The starting design is an 80-residue helical minibinder that rests its third and fourth helices against a MerR family DNA-binding transcriptional regulator from Pseudonocardiaceae.

Target sequence: MASGRPVTTGELTKELGLSVRTVQRYRREGWISPVLVAQGQHARWDIDQVKEQLRVMAEKFRDAAGREQAPRPVRRGR

Starting binder sequence: SAKKIEKLLEKLKKAKTLKEAKKIFNKIMKEAAKIGATREDAAALRYIYRQNPYDPVDAASGLLVYLKYEMKEKWEAASQ

The predicted pose of the binder on its target:
């Protein structure tokens, strides 16, 4: 059984090259999610899971760009 | 190179005016083309930039995510 090594938000931002603000926005908008929330409401993240979630987000933006003339706004990914 | 794009993204985060941000973004687009961005990639990068015209940190972050994950093979080749 292999599991990701859950990391703090600070470690995640360092690995991804994103700010804490960006990570929290993506979480709030439903693009990425922590694997657990430790005591004190400290989120823990699986780096590989987040990378896949970001890939899905980028794919959605590419799809949205192809539909730029469409009246609908960009939607959150799953 | 990927390092050049990363430096431009950091400069974009620090832009003080929309004109400055657009100049930096145009440079990012030129460098993305050099690493193999297609017409679809260019459209996506422009779309992402336009989502947050007054928030260059969010714009830069979205561009980086697209480059690293939707252009993954090209980005990794440019990172060597």
């Amino acid at each position: 059984m292999a599991s990701g090594r859950p990391v703090t938000t600070g470690e995640l931002t360092k690995e991804l090259g994103l700010s804490v603000r960006t990570v929290q926005r993506y979480r709030r908008e439903g693009w990425i999610s922590p694997v657990l929330v430790a005591q004190g409401q400290h989120a823990r993240w699986d780096i590989d899971q987040v990378k896949e979630q970001l890939r899905v987000m980028a794919e959605k933006f590419r799809d949205a760009a192809g539909r730029e003339q469409a009246p609908r706004p960009v939607r959150r990914g799953r | 190179s990927a390092k050049k794009i990363e430096k431009l993204l950091e400069k974009l985060k620090k832009a003080k005016t929309l004109k400055e941000a657009k100049k930096i973004f145009n440079k990012i687009m030129k460098e993305a083309a050099k690493i193999g961005a297609t017409r679809e990639d260019a459209a996506a990068l422009r779309y992402i930039y336009r989502q947050n015209p007054y928030d260059p940190v969010d714009a830069a972050s979205g561009l980086l995510v697209y480059l690293k994950y939707e252009m993954k093979e090209k980005w990794e080749a440019a990172s060597q």

All structures and binding changes described here are computational predictions, not experimental observations.

On binder helix 4, V65 sits against target L18, L54 and M57, while Y69 lies along target K51, L54 and R55. From helix 3, A44, Y47 and I48 cover the target helix between F61 and E68. Binder R50, D55 and D58 form salt bridges with target E68, R21 and R25, respectively. Each variant is compared with the parent sequence, the best design up to that point.

## Variant 1: I48V+S61W+K68I+Y69D

I48V+S61W+K68I+Y69D is predicted to diminish binding greatly. No reliable pose emerges, so explanations rest on the parent's contacts. Tryptophan may crowd target T22, to which serine donates or accepts a hydrogen bond, and aspartate removes the ring lying along target L54. Neither effect is isolated.

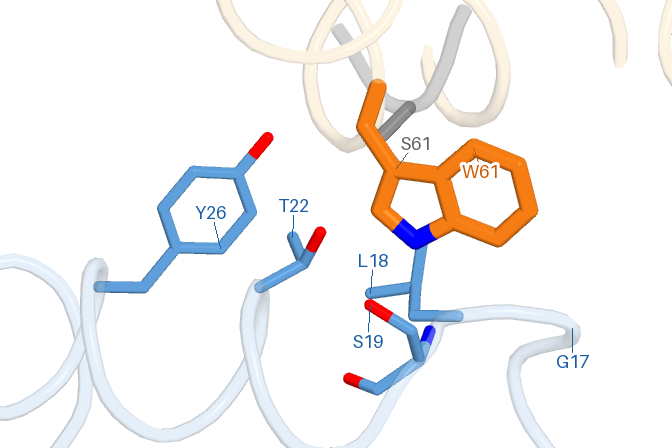
S61W overlaid on the parent's pose, with the old side chain gray, the new one orange and target G17, L18, S19, T22 and Y26 blue. Dashes in these pictures mark polar contacts in a single prediction; the text follows the consensus of the predictions, so the two can differ.

## Variant 2: S61G

With S61G, predicted binding is improved. Glycine gives up the hydrogen bond to target T22 and only grazes target L18, T22 and Y26. However, binder D58 now hydrogen-bonds to T22, and the backbone of binder G62 to Y26, although binder Y66 leaves target A58. Removing the side chain plausibly lets helix 4 settle closer. S61G joins the parent sequence.

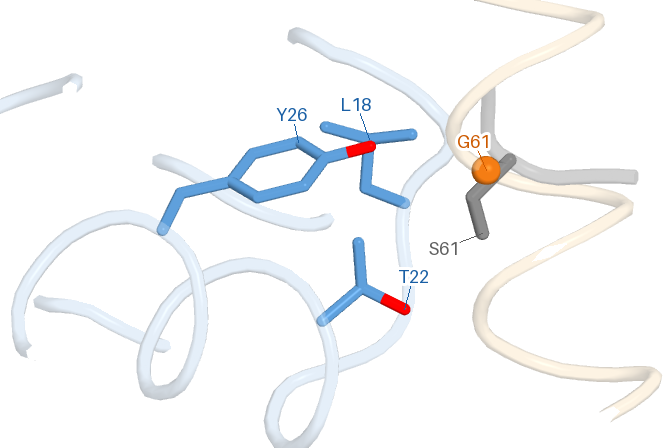
S61G beside target L18, T22 and Y26.

## Variant 3: D41H+A43L+V65F+Y69L

D41H+A43L+V65F+Y69L is computed to be highly unfavorable, and the binder's placement becomes uncertain. Phenylalanine may be too large for valine's place among target L18, L54 and M57. The variant also gives up the binder's Y69 ring and the D41 charge that pairs with target R62, so several causes are possible.

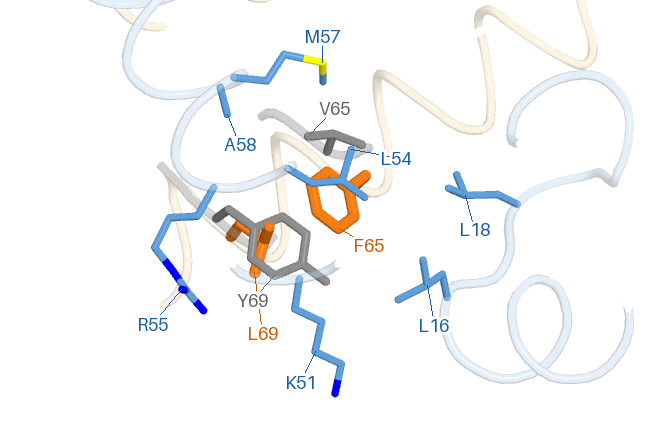
V65F and Y69L with target L18, K51, L54, R55 and M57.

## Variant 4: E70A

E70A leaves predicted binding essentially unchanged and is not kept. Glutamate rests against target A58 and E59, whereas alanine makes a backbone hydrogen bond to target R62. The long acidic side chain appears dispensable.

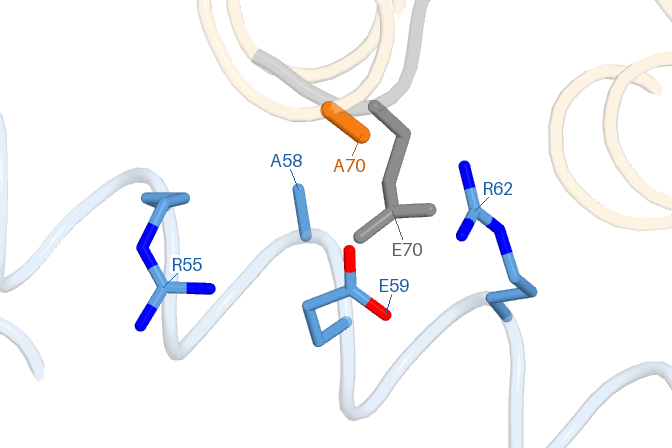
E70A with target R55, A58, E59 and R62.

## Variant 5: K13S+A44W+Y66D+K68Y

Predicted binding is sharply reduced by K13S+A44W+Y66D+K68Y, with no dependable pose. In the parent, binder A44 and Y66 both touch target R62, and the tyrosine also hydrogen-bonds to it. Adding bulk at one position while removing the ring at the other could disrupt this arrangement.

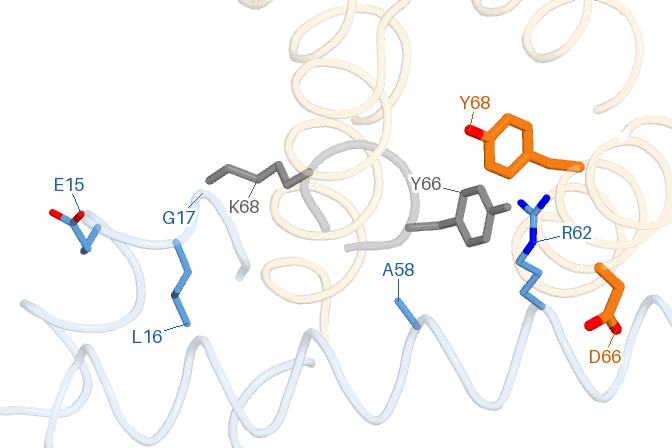
Y66D and K68Y overlaid on the parent's pose, near target E15, L16, G17, A58 and R62.

## Variant 6: D55A+V57K+L64P+E70A

The combination D55A+V57K+L64P+E70A is computed to be very unfavorable and cannot be placed reliably. Target R21 loses its acidic partner, binder D55, and is offered a potentially repulsive lysine instead of V57. Proline may also distort helix 4 where L64 meets target G17.

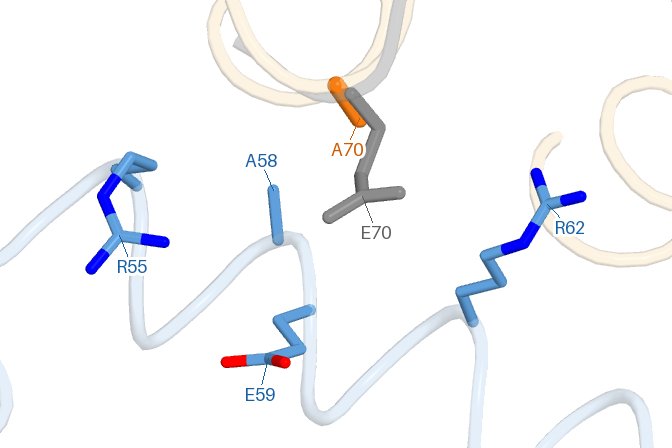
E70A overlaid on the parent's pose, near target R55, A58, E59 and R62.

## Variant 7: D41S+D55K+G61I+Y69R

D41S+D55K+G61I+Y69R is predicted to diminish binding severely. No clear pose is found, but charge is a plausible cause: the acids paired with target R62 and R21 disappear, and positive side chains arrive near target R21, K51 and R55. Isoleucine also adds bulk where glycine helps.

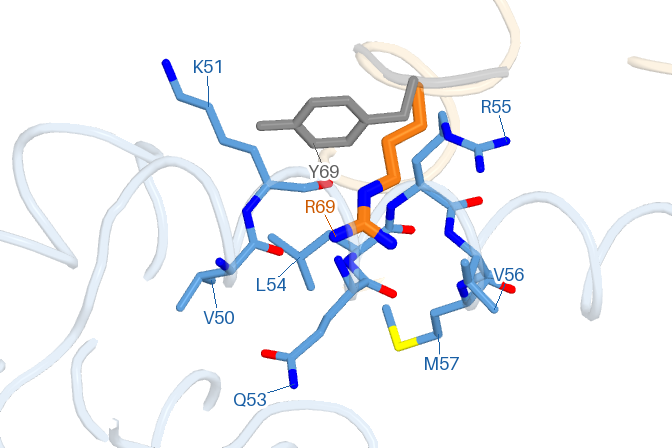
Y69R overlaid on the parent's pose, near target K51, L54, R55 and M57.

## Variant 8: E70D

E70D is computed to be strongly unfavorable. The shorter acid trades contact with target A58 and E59 for a salt bridge to target R62. Since alanine is tolerated here, lost packing is an unlikely explanation. Aspartate may instead compete with binder D41 and Y66 for that arginine.

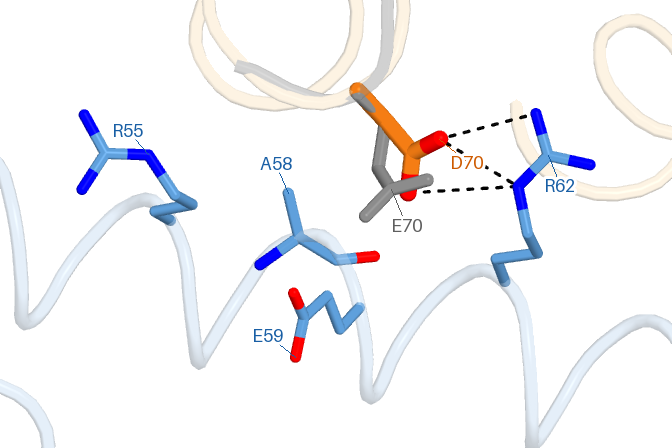
E70D with target R55, A58, E59 and R62.

## Variant 9: Y47W

Predicted binding stays about the same with Y47W, and the parent sequence is retained. Tyrosine touches target A64 and A65; the larger indole also reaches target F61 and E68, hydrogen-bonding to the latter. Extra contacts need not bring a net gain.

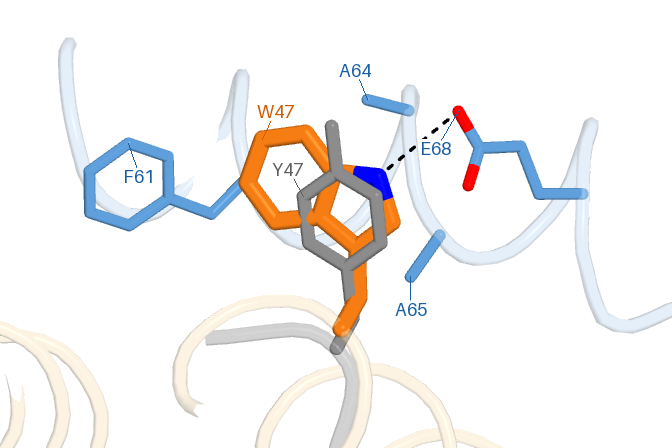
Y47W with target F61, A64, A65 and E68.

## Variant 10: K22R

K22R is computed to be neutral and is not carried forward. This helix 2 position keeps its positive charge, and neither side chain makes lasting contact with the target.

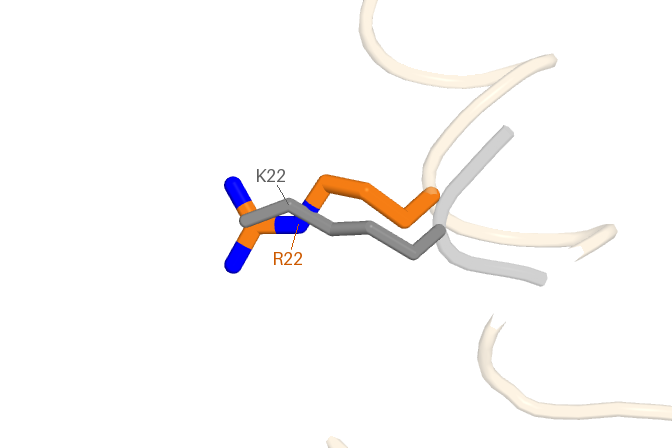
K22R, with no target residue near enough to draw.

## Variant 11: Y54G

Y54G is predicted to boost binding and enters the parent sequence. Neither residue steadily touches the target, so contacts do not explain the gain. Glycine might let this loop adopt a more comfortable shape next to binder D55, which pairs with target R21.

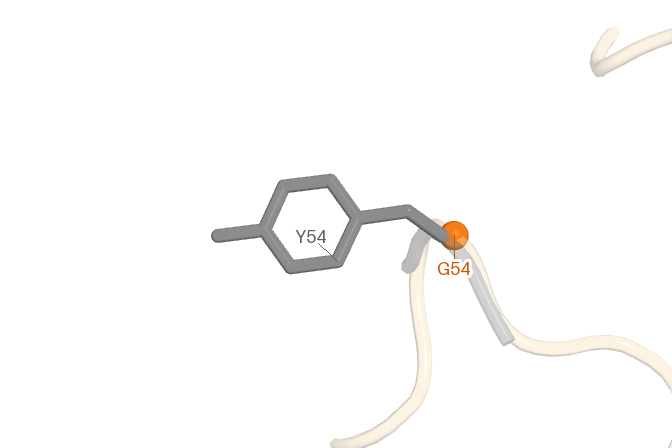
Y54G, with no target residue within drawing distance.

## Variant 12: K11E+I24V+Y47W+P53I

K11E+I24V+Y47W+P53I is computed to be favorable, and all four mutations are carried forward. Only position 47 consistently meets the target. Tyrosine by now reaches target F61, A64, A65 and E68, and tryptophan keeps these contacts while adding a hydrogen bond to E68. Because Y47W alone is neutral in an earlier parent, the gain cannot be assigned to it.

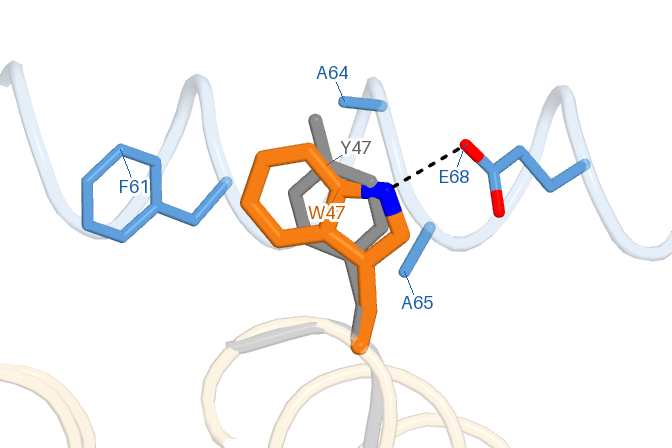
Y47W beside target F61, A64, A65 and E68.

## Variant 13: D58H

With D58H, predicted binding is reduced. Histidine preserves the hydrogen bond to target T22 and lies against target R21 and R25, but the salt bridge to R25 is lost. Negative charge seems more useful than added packing beside these arginines.

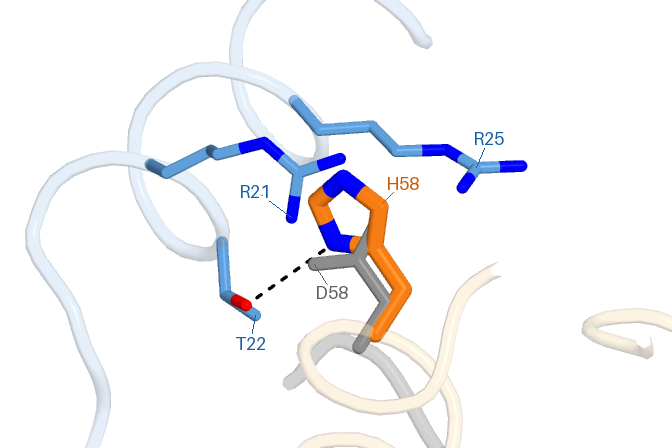
D58H with target R21, T22 and R25.

## Variant 14: Y66W

Y66W is predicted to diminish binding substantially. Tryptophan touches target A58, F61 and R62 but lacks tyrosine's hydrogen bond to R62. Its bulk also seems to shift the interface: binder A44 loses target R62, and binder V65 loses target L18. Binder E70 gains a salt bridge to R62 but approaches the like-charged target E59.

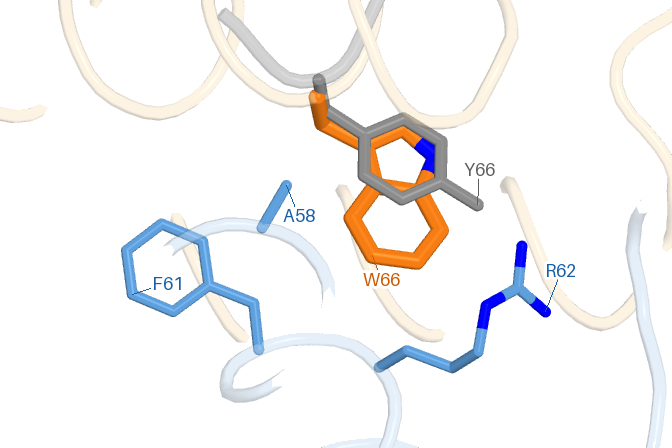
Y66W with target A58, F61 and R62.

## Variant 15: K4E+N26D+Y49F+E70G

K4E+N26D+Y49F+E70G has little effect on predicted binding, so the parent sequence stands. Only position 70 is in steady contact, and glycine, like alanine, exchanges side-chain packing for a backbone hydrogen bond to target R62. Other shifts may offset one another: binder V65 trades target M57 for Y26, binder Y66 gains target A58, and binder A44 loses R62.

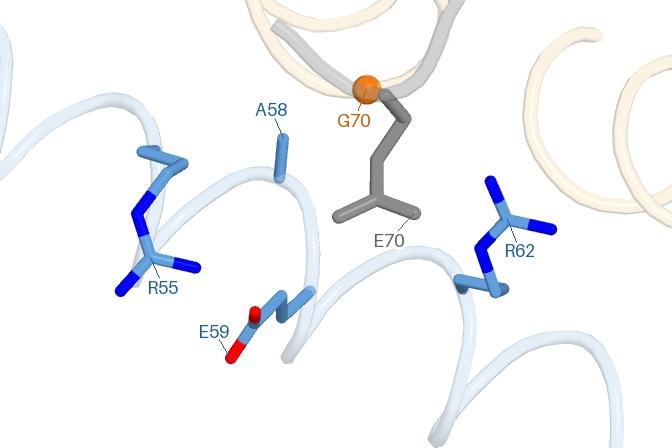
E70G with target R55, A58, E59 and R62.

## Variant 16: E70D

In the current parent, E70D again greatly reduces predicted binding. Aspartate leaves target A58 and E59 to pair with target R62, and binder A44 loses its contact with that arginine. The same loss is tolerated in variant 15, which points more toward the placement of the charge as the problem.

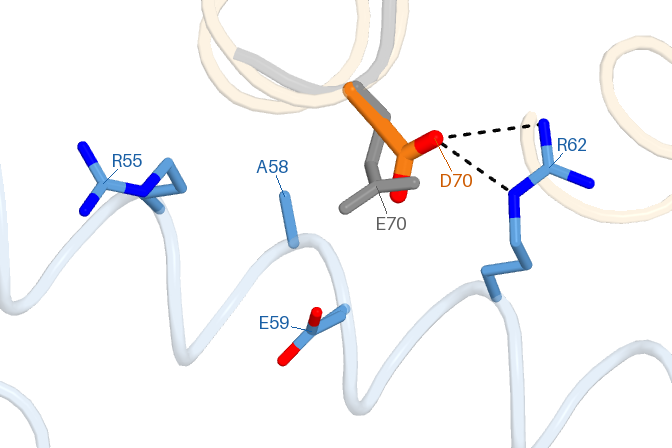
E70D beside target R55, A58, E59 and R62.

## Variant 17: I48V+D58N+Y69P+E70Y

I48V+D58N+Y69P+E70Y is computed to be deeply unfavorable, leaving no trustworthy pose. Valine shortens the side chain touching target F61, and asparagine removes the charge facing target R25. Proline eliminates the ring along target L54 and may break helix 4. Their separate contributions are unknown.

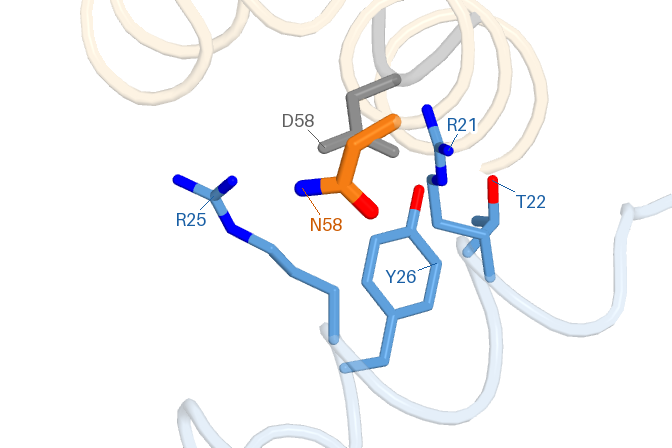
D58N with target R21, T22, R25 and Y26.

## Variant 18: A43T+A44Q+D58P+G62P

Predicted binding falls steeply with A43T+A44Q+D58P+G62P, and the pose is unresolved. Two prolines probably deform helix 4 just where binder D58 and G62 hydrogen-bond to target T22 and Y26. Glutamine at position 44 may also crowd target R62.

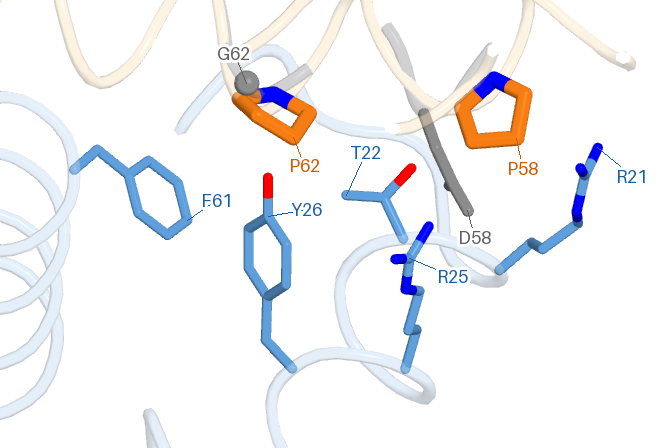
D58P and G62P overlaid on the parent's pose, near target R21, T22, R25, Y26 and F61.

## The resulting design

The best design is variant 12, which carries K11E+I24V+Y47W+P53I+Y54G+S61G relative to the start. Its predicted binding is greatly improved, and its interface is modelled with confidence.

Final binder sequence: SAKKIEKLLEELKKAKTLKEAKKVFNKIMKEAAKIGATREDAAALRWIYRQNIGDPVDAAGGLLVYLKYEMKEKWEAASQ

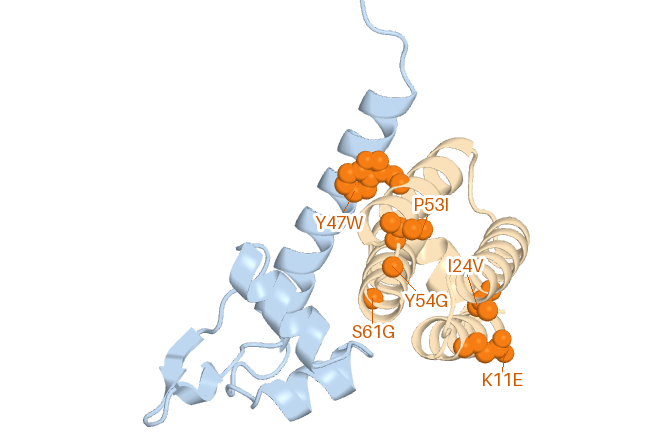
The final complex, with the target pale blue, the binder pale orange and side chains that differ from the start as orange spheres.

The predictions favor a binder whose helix 4 places a compact hydrophobic residue, V65, against target L18, L54 and M57, with Y69 along target K51, L54 and R55. On helix 3, a small A44 meets target R62 and I48 meets target F61. These preferences rest on contacts and combined mutations, as does the value of binder D41 and D55 opposite target arginines.

Single mutations give firmer support for glycine at binder positions 61 and 54, aspartate at 58 facing target R25, and tyrosine at 66 hydrogen-bonding to target R62. Binder position 47 accepts tyrosine or tryptophan, and position 70 accepts glutamate, alanine or apparently glycine. The predictions disfavor aspartate at 70, tryptophan at 66 and histidine at 58. Less directly, they argue against bulk at 61, prolines in helix 4 and positive charges facing the target's arginines.